Side-chain swaps in a minibinder against a Eubacteriales CYTH domain protein

An arginine stood out among the acidic side chains on the strands of our target, a CYTH domain-containing protein from Eubacteriales. A 79-residue minibinder faced this surface with its third and fourth helices and nearby loops. Every structure and binding effect described here came from computational prediction, and none was measured.

The target sequence: MEIELKYLIGEKTEIDRIFNDDFIQSIRDDKDEEMIRMHAVYYDTEDDALAEHCIALRIRRENDYYVGTLKWDGTSENGMHRRQEVNIPLNEEDVPAVPKADIFQPCGEIYDEICRILKGRKLVPRVEMSFVRRQIRLDTGKSICVLSADQGTIRGGSREIPVRELEIELLTGSEKEIMAIGDRLSAEYDLEPEDKSKLEKGFRLIR

The starting binder: GLNPFIYPEDITLDFLREIFRELEVPGSEETIQRVYSVVQEDREALDLLVKLLNRSRGQSARRDFKTALRFALRKDAER

Predicted complex (target, then binder):
């Protein structure tokens, strides 16, 4: 079970102020900060068979590296997202070819389920997004999480929209602690809980 | 190496030594053995280590590994 809290960042809220917030700095894990160029493509059949079964399949470039991701059984409420998720680091040789579900073969039962759903249909790109992720690690003592701000675009078909989101992803510990961090930041900054995933936003553009 | 998908049972002492070496993370043999002892006994520390090893590559992988190590060593200090 993977858990993250997601917000839309208001236009007038400066992202740098969130990252330099005294409270955030007081729980910051180290002084290092990452700026990651992300290019992600979500794949499905032409008739969206995976989405019909609440499964997301993504290949994402993170700077010079690739990661395959499966997400399933996702729910969201008041910005809190809960889902099953598996990530597989990929070599470049696994990515340049037309992606096949078999790259997820090590993932066990979810791979078998995907194969049953796909029934040999080909995967095609459905939603694409490009953004820069600014992120730091936070440590409350018993919980470790990642604070991220994403800025860029989501593309579906011929349409695109901007993305400007803050995320608090729980790596280990209690979701109550990321909720408390989110509540504290929402009291100081213009943050609106977001229940839509980036994929869901992209699918709405395709219609 | 770090390219295959990593399962919890793949985390042996020799595997940890390899990760320290490949990611160029400094660690005494004593430290490596303490981390191994913790992840053999604490499921939360093991699960975090495996999650982070599968999460990222490059500099992010080094930082994620250091995060997992720090968490494991904190658990060791608490027991």
């Amino acid at each position: 079970m993977e858990i993250e809290l997601k917000y839309l960042i208001g236009e007038k809220t400066e992202i740098d102020r969130i990252f330099n917030d005294d409270f955030i700095q007081s729980i910051r894990d180290d002084k290092d900060e990452e700026m990651i160029r992300m290019h992600a493509v979500y794949y499905d059949t032409e008739d969206d068979a995976l989405a019909e079964h609440c499964i997301a399949l993504r290949i994402r470039r993170e700077n010079d590296y690739y990661v395959g991701t499966l997400k399933w059984d996702g729910t969201s409420e008041n910005g809190m997202h809960r889902r099953q998720e598996v990530n597989i680091p990929l070599n470049e040789e696994d990515v340049p070819a037309v992606p096949k579900a078999d790259i997820f073969q090590p993932c066990g039962e979810i791979y078998d389920e995907i194969c049953r759903i796909l029934k040999g249909r080909k995967l095609v790109p459905r939603v694409e997004m490009s953004f820069v992720r600014r992120q730091i690690r936070l440590d409350t003592g018993k919980s470790i999480c990642v604070l991220s701000a994403d800025q860029g675009t989501i593309r579906g078909g011929s349409r695109e929209i901007p993305v400007r989101e803050l995320e608090i992803e729980l790596l280990t510990g209690s979701e109550k602690e990321i909720m408390a961090i989110g509540d504290r930041l929402s009291a100081e900054y213009d943050l609106e809980p977001e229940d839509k995933s980036k994929l869901e936003k992209g699918f709405r553009l395709i219609r | 190496g770090l390219n295959p998908f990593i399962y919890p049972e793949d985390i042996t002492l020799d595997f940890l030594r390899e990760i320290f070496r490949e990611l160029e993370v400094p660690g005494s043999e004593e430290t490596i053995q303490r981390v191994y002892s913790v992840v053999q006994e604490d499921r939360e520390a093991l699960d975090l280590l495996v999650k982070l090893l599968n999460r990222s590559r490059g500099q992010s992988a080094r930082r994620d590994f250091k995060t997992a190590l720090r968490f494991a060593l904190r658990k060791d200090a608490e027991r």

That arginine, target Arg137, paired with binder Asp64. Each variant was made from the best binder so far, which we will call the parent.

We began with Leu53Met, at a helix 3 leucine that had no lasting contact with the target. Predicted affinity was essentially unchanged, and the parent stayed. Methionine found no partner either, and the loss of links from binder Asn3 to target Asn91 and binder Lys51 to target Glu2 seemed to cost little.

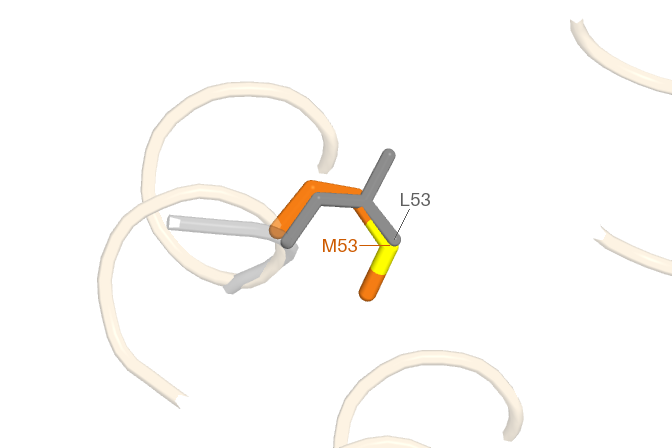
Leu53Met, with the old side chain gray and the new one orange; target residues, blue in these close-ups, are too distant to appear here. Dashes in these pictures mark polar contacts in a single prediction; the text goes by what most predictions agree on, which may be fewer bonds.

Leu48Tyr replaced a helix 3 leucine that rested against target Leu171 and Thr172. The modelled interaction got weaker. Tyrosine kept those neighbours, but binder Tyr7, Glu44 and Lys51 lost their polar links to the target's Pro106 backbone, Thr172 and Glu2, respectively. The larger ring may have shifted how the binder sat.

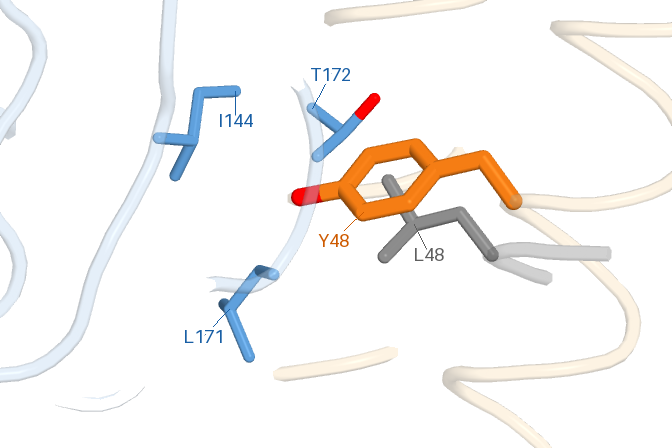
Leu48Tyr beside target Ile144, Leu171 and Thr172.

Leu2Ile changed a residue in the N-terminal loop that had no regular target partner. The predicted effect was neutral, so leucine remained. Isoleucine also stayed clear of the target, which probably explains the indifference, although binder Phe5 slipped off target Pro106.

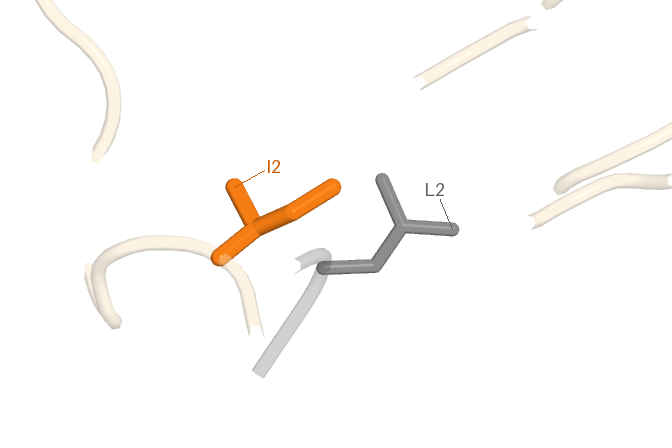
Leu2Ile, with no target residue near enough to show.

In the same loop, Phe5Tyr added a hydroxyl to a ring lying against target Ile88 and Pro106. Predicted affinity rose, and this variant became the parent. Tyrosine lay against target Pro106 and Cys107, while the binder's links to target Asn91 and Glu2 dropped away. The ring may have fitted that helix better, though no new hydrogen bond accounted for the gain.

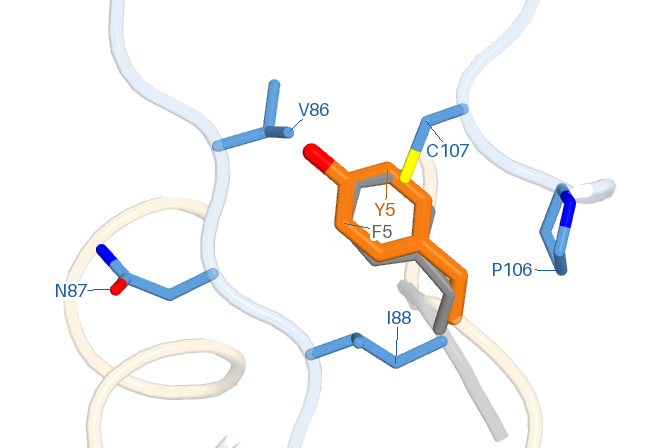
Phe5Tyr among target Val86, Asn87, Ile88, Pro106 and Cys107.

Asn54Thr+Phe71Gln altered helices 3 and 4 together. Binder Asn54 had grazed target Asn87, Ile88 and Pro89, while Phe71 had covered target Ile144 and Thr172. By the model, this variant was far less likely to bind. Threonine remained peripheral, glutamine kept the ring's neighbours, and binder Arg70 gained a salt bridge to target Asp139. A polar amide against isoleucine may have been costly, but neither swap was tested alone.

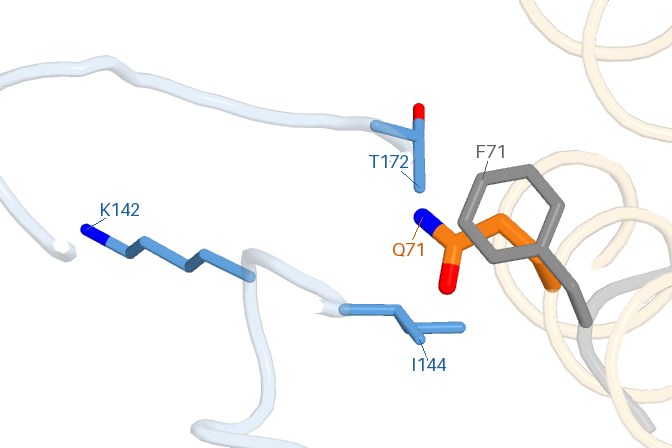
The Phe71Gln swap near target Lys142, Ile144 and Thr172.

Lys51Asn shortened a helix 3 lysine that, in this parent, only brushed target Met1, Leu170 and Leu171. The predicted effect was negative. Asparagine retained a faint touch on Leu171, and binder Pro4 settled against target Ile88. These modest changes did not readily explain the decline.

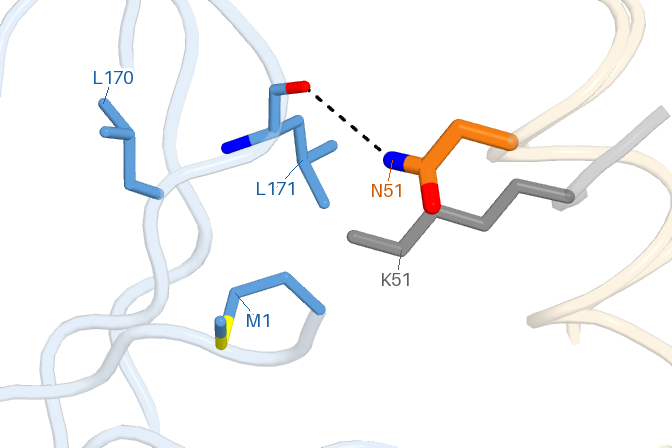
Lys51Asn with target Met1, Leu170 and Leu171.

Lys51Ser put a still smaller residue in place of that lightly engaged lysine. Predicted affinity fell. Serine made no persistent target contact. Taken together, the two swaps suggested that lysine's reach or charge mattered, perhaps because target Glu2 was nearby.

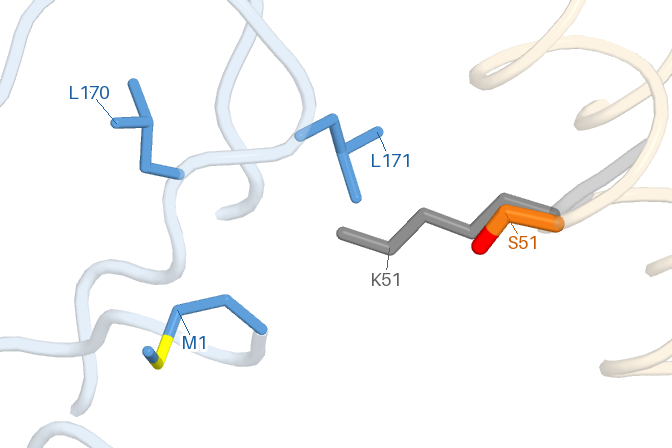
Lys51Ser with target Met1, Leu170 and Leu171.

On helix 4, Arg63Asn replaced an arginine that leaned on target Asp32 and Glu34 and formed a salt bridge with the latter. The modelled interaction got stronger, and the swap joined Tyr5 in the parent. Asparagine hydrogen-bonded to Glu34. Why might giving up a salt bridge help? In the starting complex, binder Arg63 had been close to target Arg137, so a neutral amide plausibly held Glu34 without that repulsion.

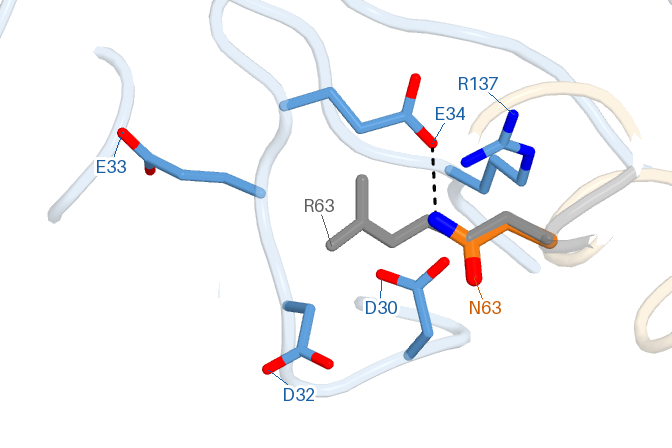
Arg63Asn amid target Asp30, Asp32, Glu34 and Arg137.

Farther along that helix, Arg74Asn exchanged an arginine that paired with target Asp139 and hydrogen-bonded to the backbone of target Gly141. The model made this variant less likely to bind. Asparagine kept neither contact, presumably because it was uncharged and too short to span the gap.

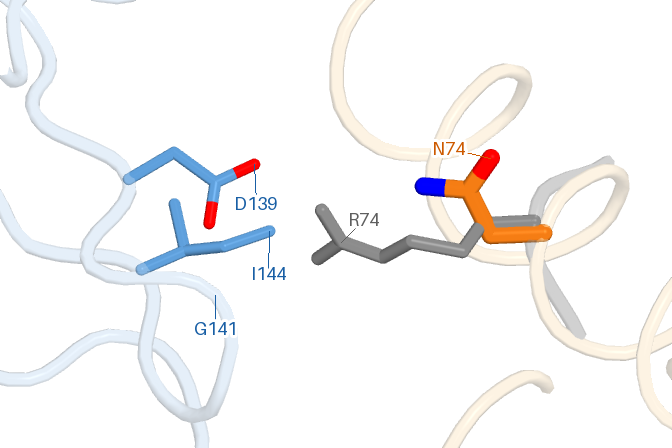
Arg74Asn facing target Asp139, Gly141 and Ile144.

Gly58Ile added a branched side chain to the loop between helices 3 and 4, where glycine had skimmed target Tyr65. Predicted affinity fell sharply. Isoleucine pressed against Tyr65, but binder Arg57 left target Tyr65 and Pro89 and approached the like charge of target Arg60. Binder Tyr5 also moved from target Pro106 to Val86. Glycine's small size or backbone freedom probably allowed its neighbour to sit properly.

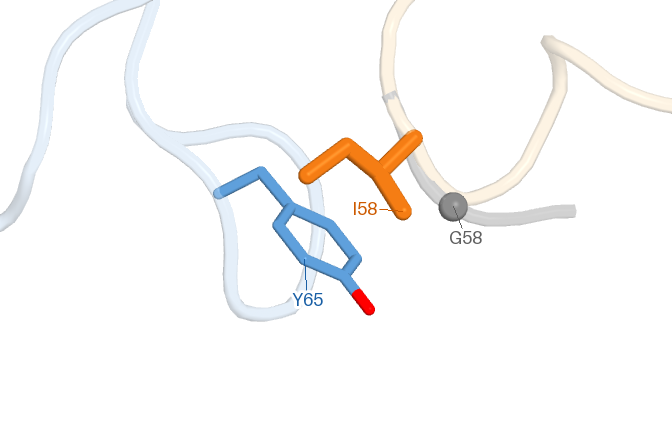
Gly58Ile next to target Tyr65.

Arg70Lys+Phe71Val changed adjacent helix 4 residues, the arginine bridged to target Asp29 and the ring over target Ile144 and Thr172. The predicted effect was positive, and both swaps were carried forward. Lysine formed salt bridges with target Asp29 and Asp139, while valine only just reached the ring's former partners. The backbone of binder Ser60 gained a hydrogen bond to target Glu34, and binder Asn63 met target Arg137, although helix 3 lost some contact with target Leu171 and Thr172. Better charge pairing or reduced bulk could have helped; their shares could not be separated.

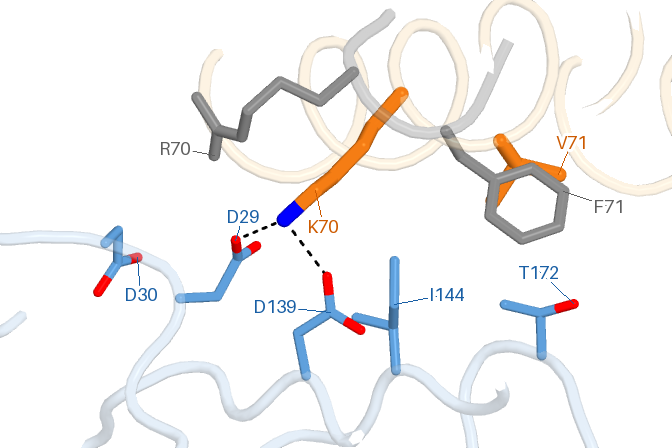
Arg70Lys+Phe71Val with target Asp29, Asp30, Asp139, Ile144 and Thr172.

Asn54Trp+Arg57Trp replaced the asparagine at the fringe of target Asn87, Ile88 and Pro89, along with the loop arginine lying across target Tyr65 and Pro89. The modelled interaction got much weaker. Binder Trp54 made only glancing contact, and Trp57 kept Pro89 without Tyr65. The binder gained contacts with target Leu171 and Ile36 but lost its Ser60 backbone bond. Either bulky ring, or both, may have fitted poorly.

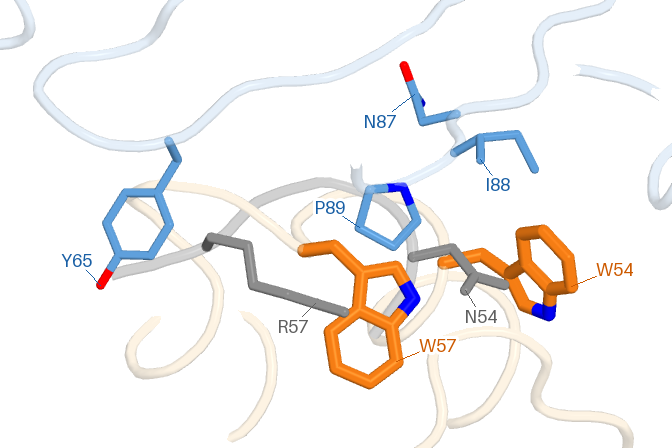
Asn54Trp+Arg57Trp against target Tyr65, Asn87, Ile88 and Pro89.

Arg55Val removed a helix 3 arginine that formed a salt bridge with target Glu169 while sitting near target Arg137. Binding became less likely, by the model. Valine touched target Asn87 instead, binder Leu48 came off target Thr172, and the Ser60 backbone bond disappeared. Here the salt bridge was apparently worth more than relief from a like charge.

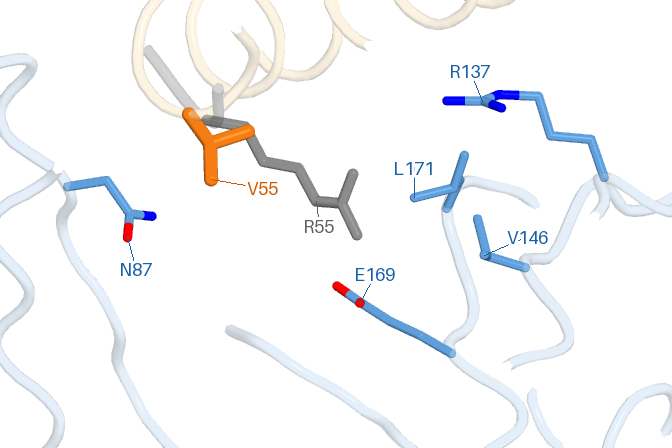
Arg55Val near target Asn87, Arg137, Glu169 and Leu171.

Gln59Asn trimmed a helix 4 glutamine that rested on target Glu34. Predicted affinity held about level, and the parent was retained. Asparagine scarcely reached Glu34, suggesting that this particular contact contributed little.

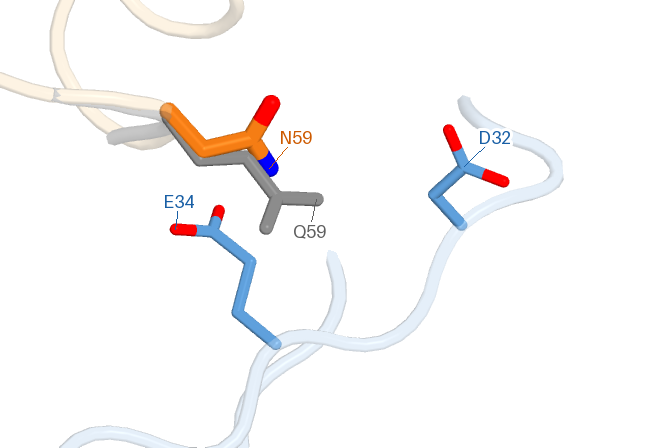
Gln59Asn beside target Asp32 and Glu34.

Leu48Tyr was then tried in the current parent, where the leucine lay against target Thr172. The predicted effect was negative. Tyrosine nestled against target Leu171 and hydrogen-bonded to its backbone, yet binder Tyr7 again lost its bond to target Pro106. That repeated loss hinted that accommodating the ring disturbed another part of the interface.

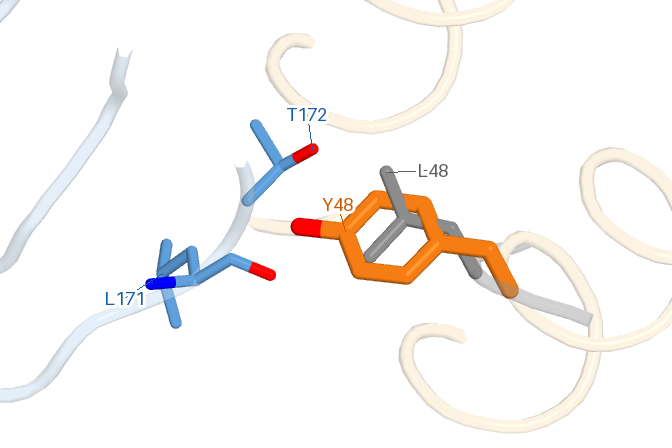
Leu48Tyr with target Leu171 and Thr172.

Arg55Trp+Asp64Glu changed the binder's salt-bridge partners for target Glu169 and Arg137, respectively. Predicted affinity fell steeply. Glutamate preserved the Arg137 pairing, but tryptophan lost Glu169 and merely grazed target Leu171. Binder Arg57 also left target Tyr65, and the Ser60 backbone bond was lost. The missing Glu169 bridge was a plausible cause, as with valine, though the longer glutamate may have contributed.

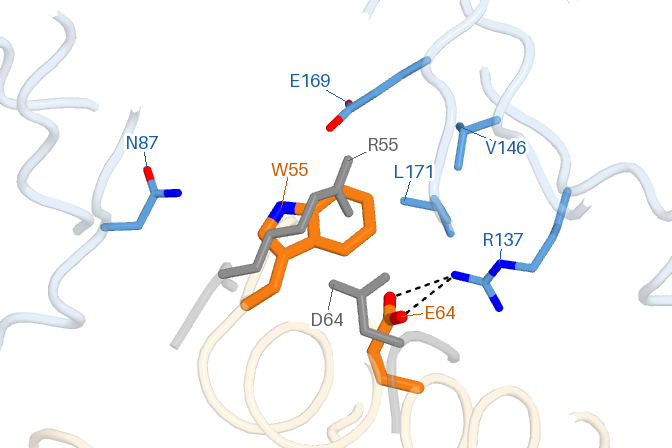
Arg55Trp+Asp64Glu among target Asn87, Arg137, Val146, Glu169 and Leu171.

The best design overall carried Phe5Tyr+Arg63Asn+Arg70Lys+Phe71Val. By the model, it was far more likely to bind than the starting binder, and its interface was predicted with confidence.

Its sequence: GLNPYIYPEDITLDFLREIFRELEVPGSEETIQRVYSVVQEDREALDLLVKLLNRSRGQSARNDFKTALKVALRKDAER

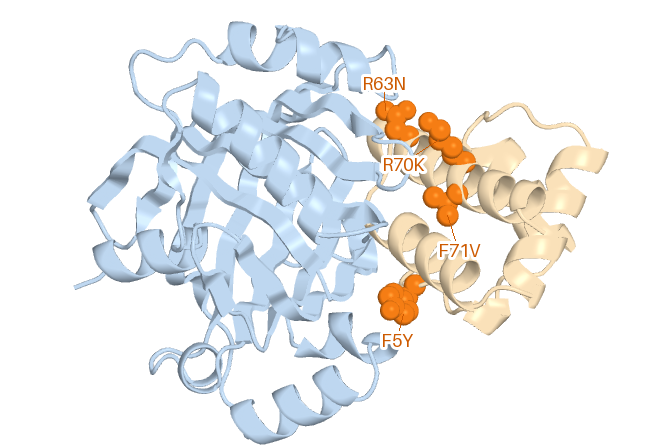
The whole final complex, with the target pale blue, the binder pale orange and the side chains that differ from the start as orange spheres.

So what did this target want? The predictions favored long, positive binder side chains aimed at its acids: Lys51 at Glu2, Arg55 at Glu169, Lys70 at Asp29 and Asp139, and Arg74 at Asp139. Around target Arg137 and Glu34, they favored neutral Asn63 over arginine, alongside the binder's acidic Asp64 and hydrogen-bonding Ser60.

In the binder's loops, the favored arrangement put aromatic Tyr5 against target Ile88 and Pro106, Tyr7 in a hydrogen bond to the Pro106 backbone, and Arg57 across target Tyr65 and Pro89, with glycine beside it at 58. Modest side chains, binder Leu48, Thr67 and Val71, sufficed around target Ile144 and Thr172. The predictions argued against tyrosine at 48, isoleucine at 58 and short neutral residues at 51, 55 or 74. On the evidence of paired swaps only, they also cautioned against changing Asn54, placing tryptophan at 55 or 57, or putting glutamine at 71.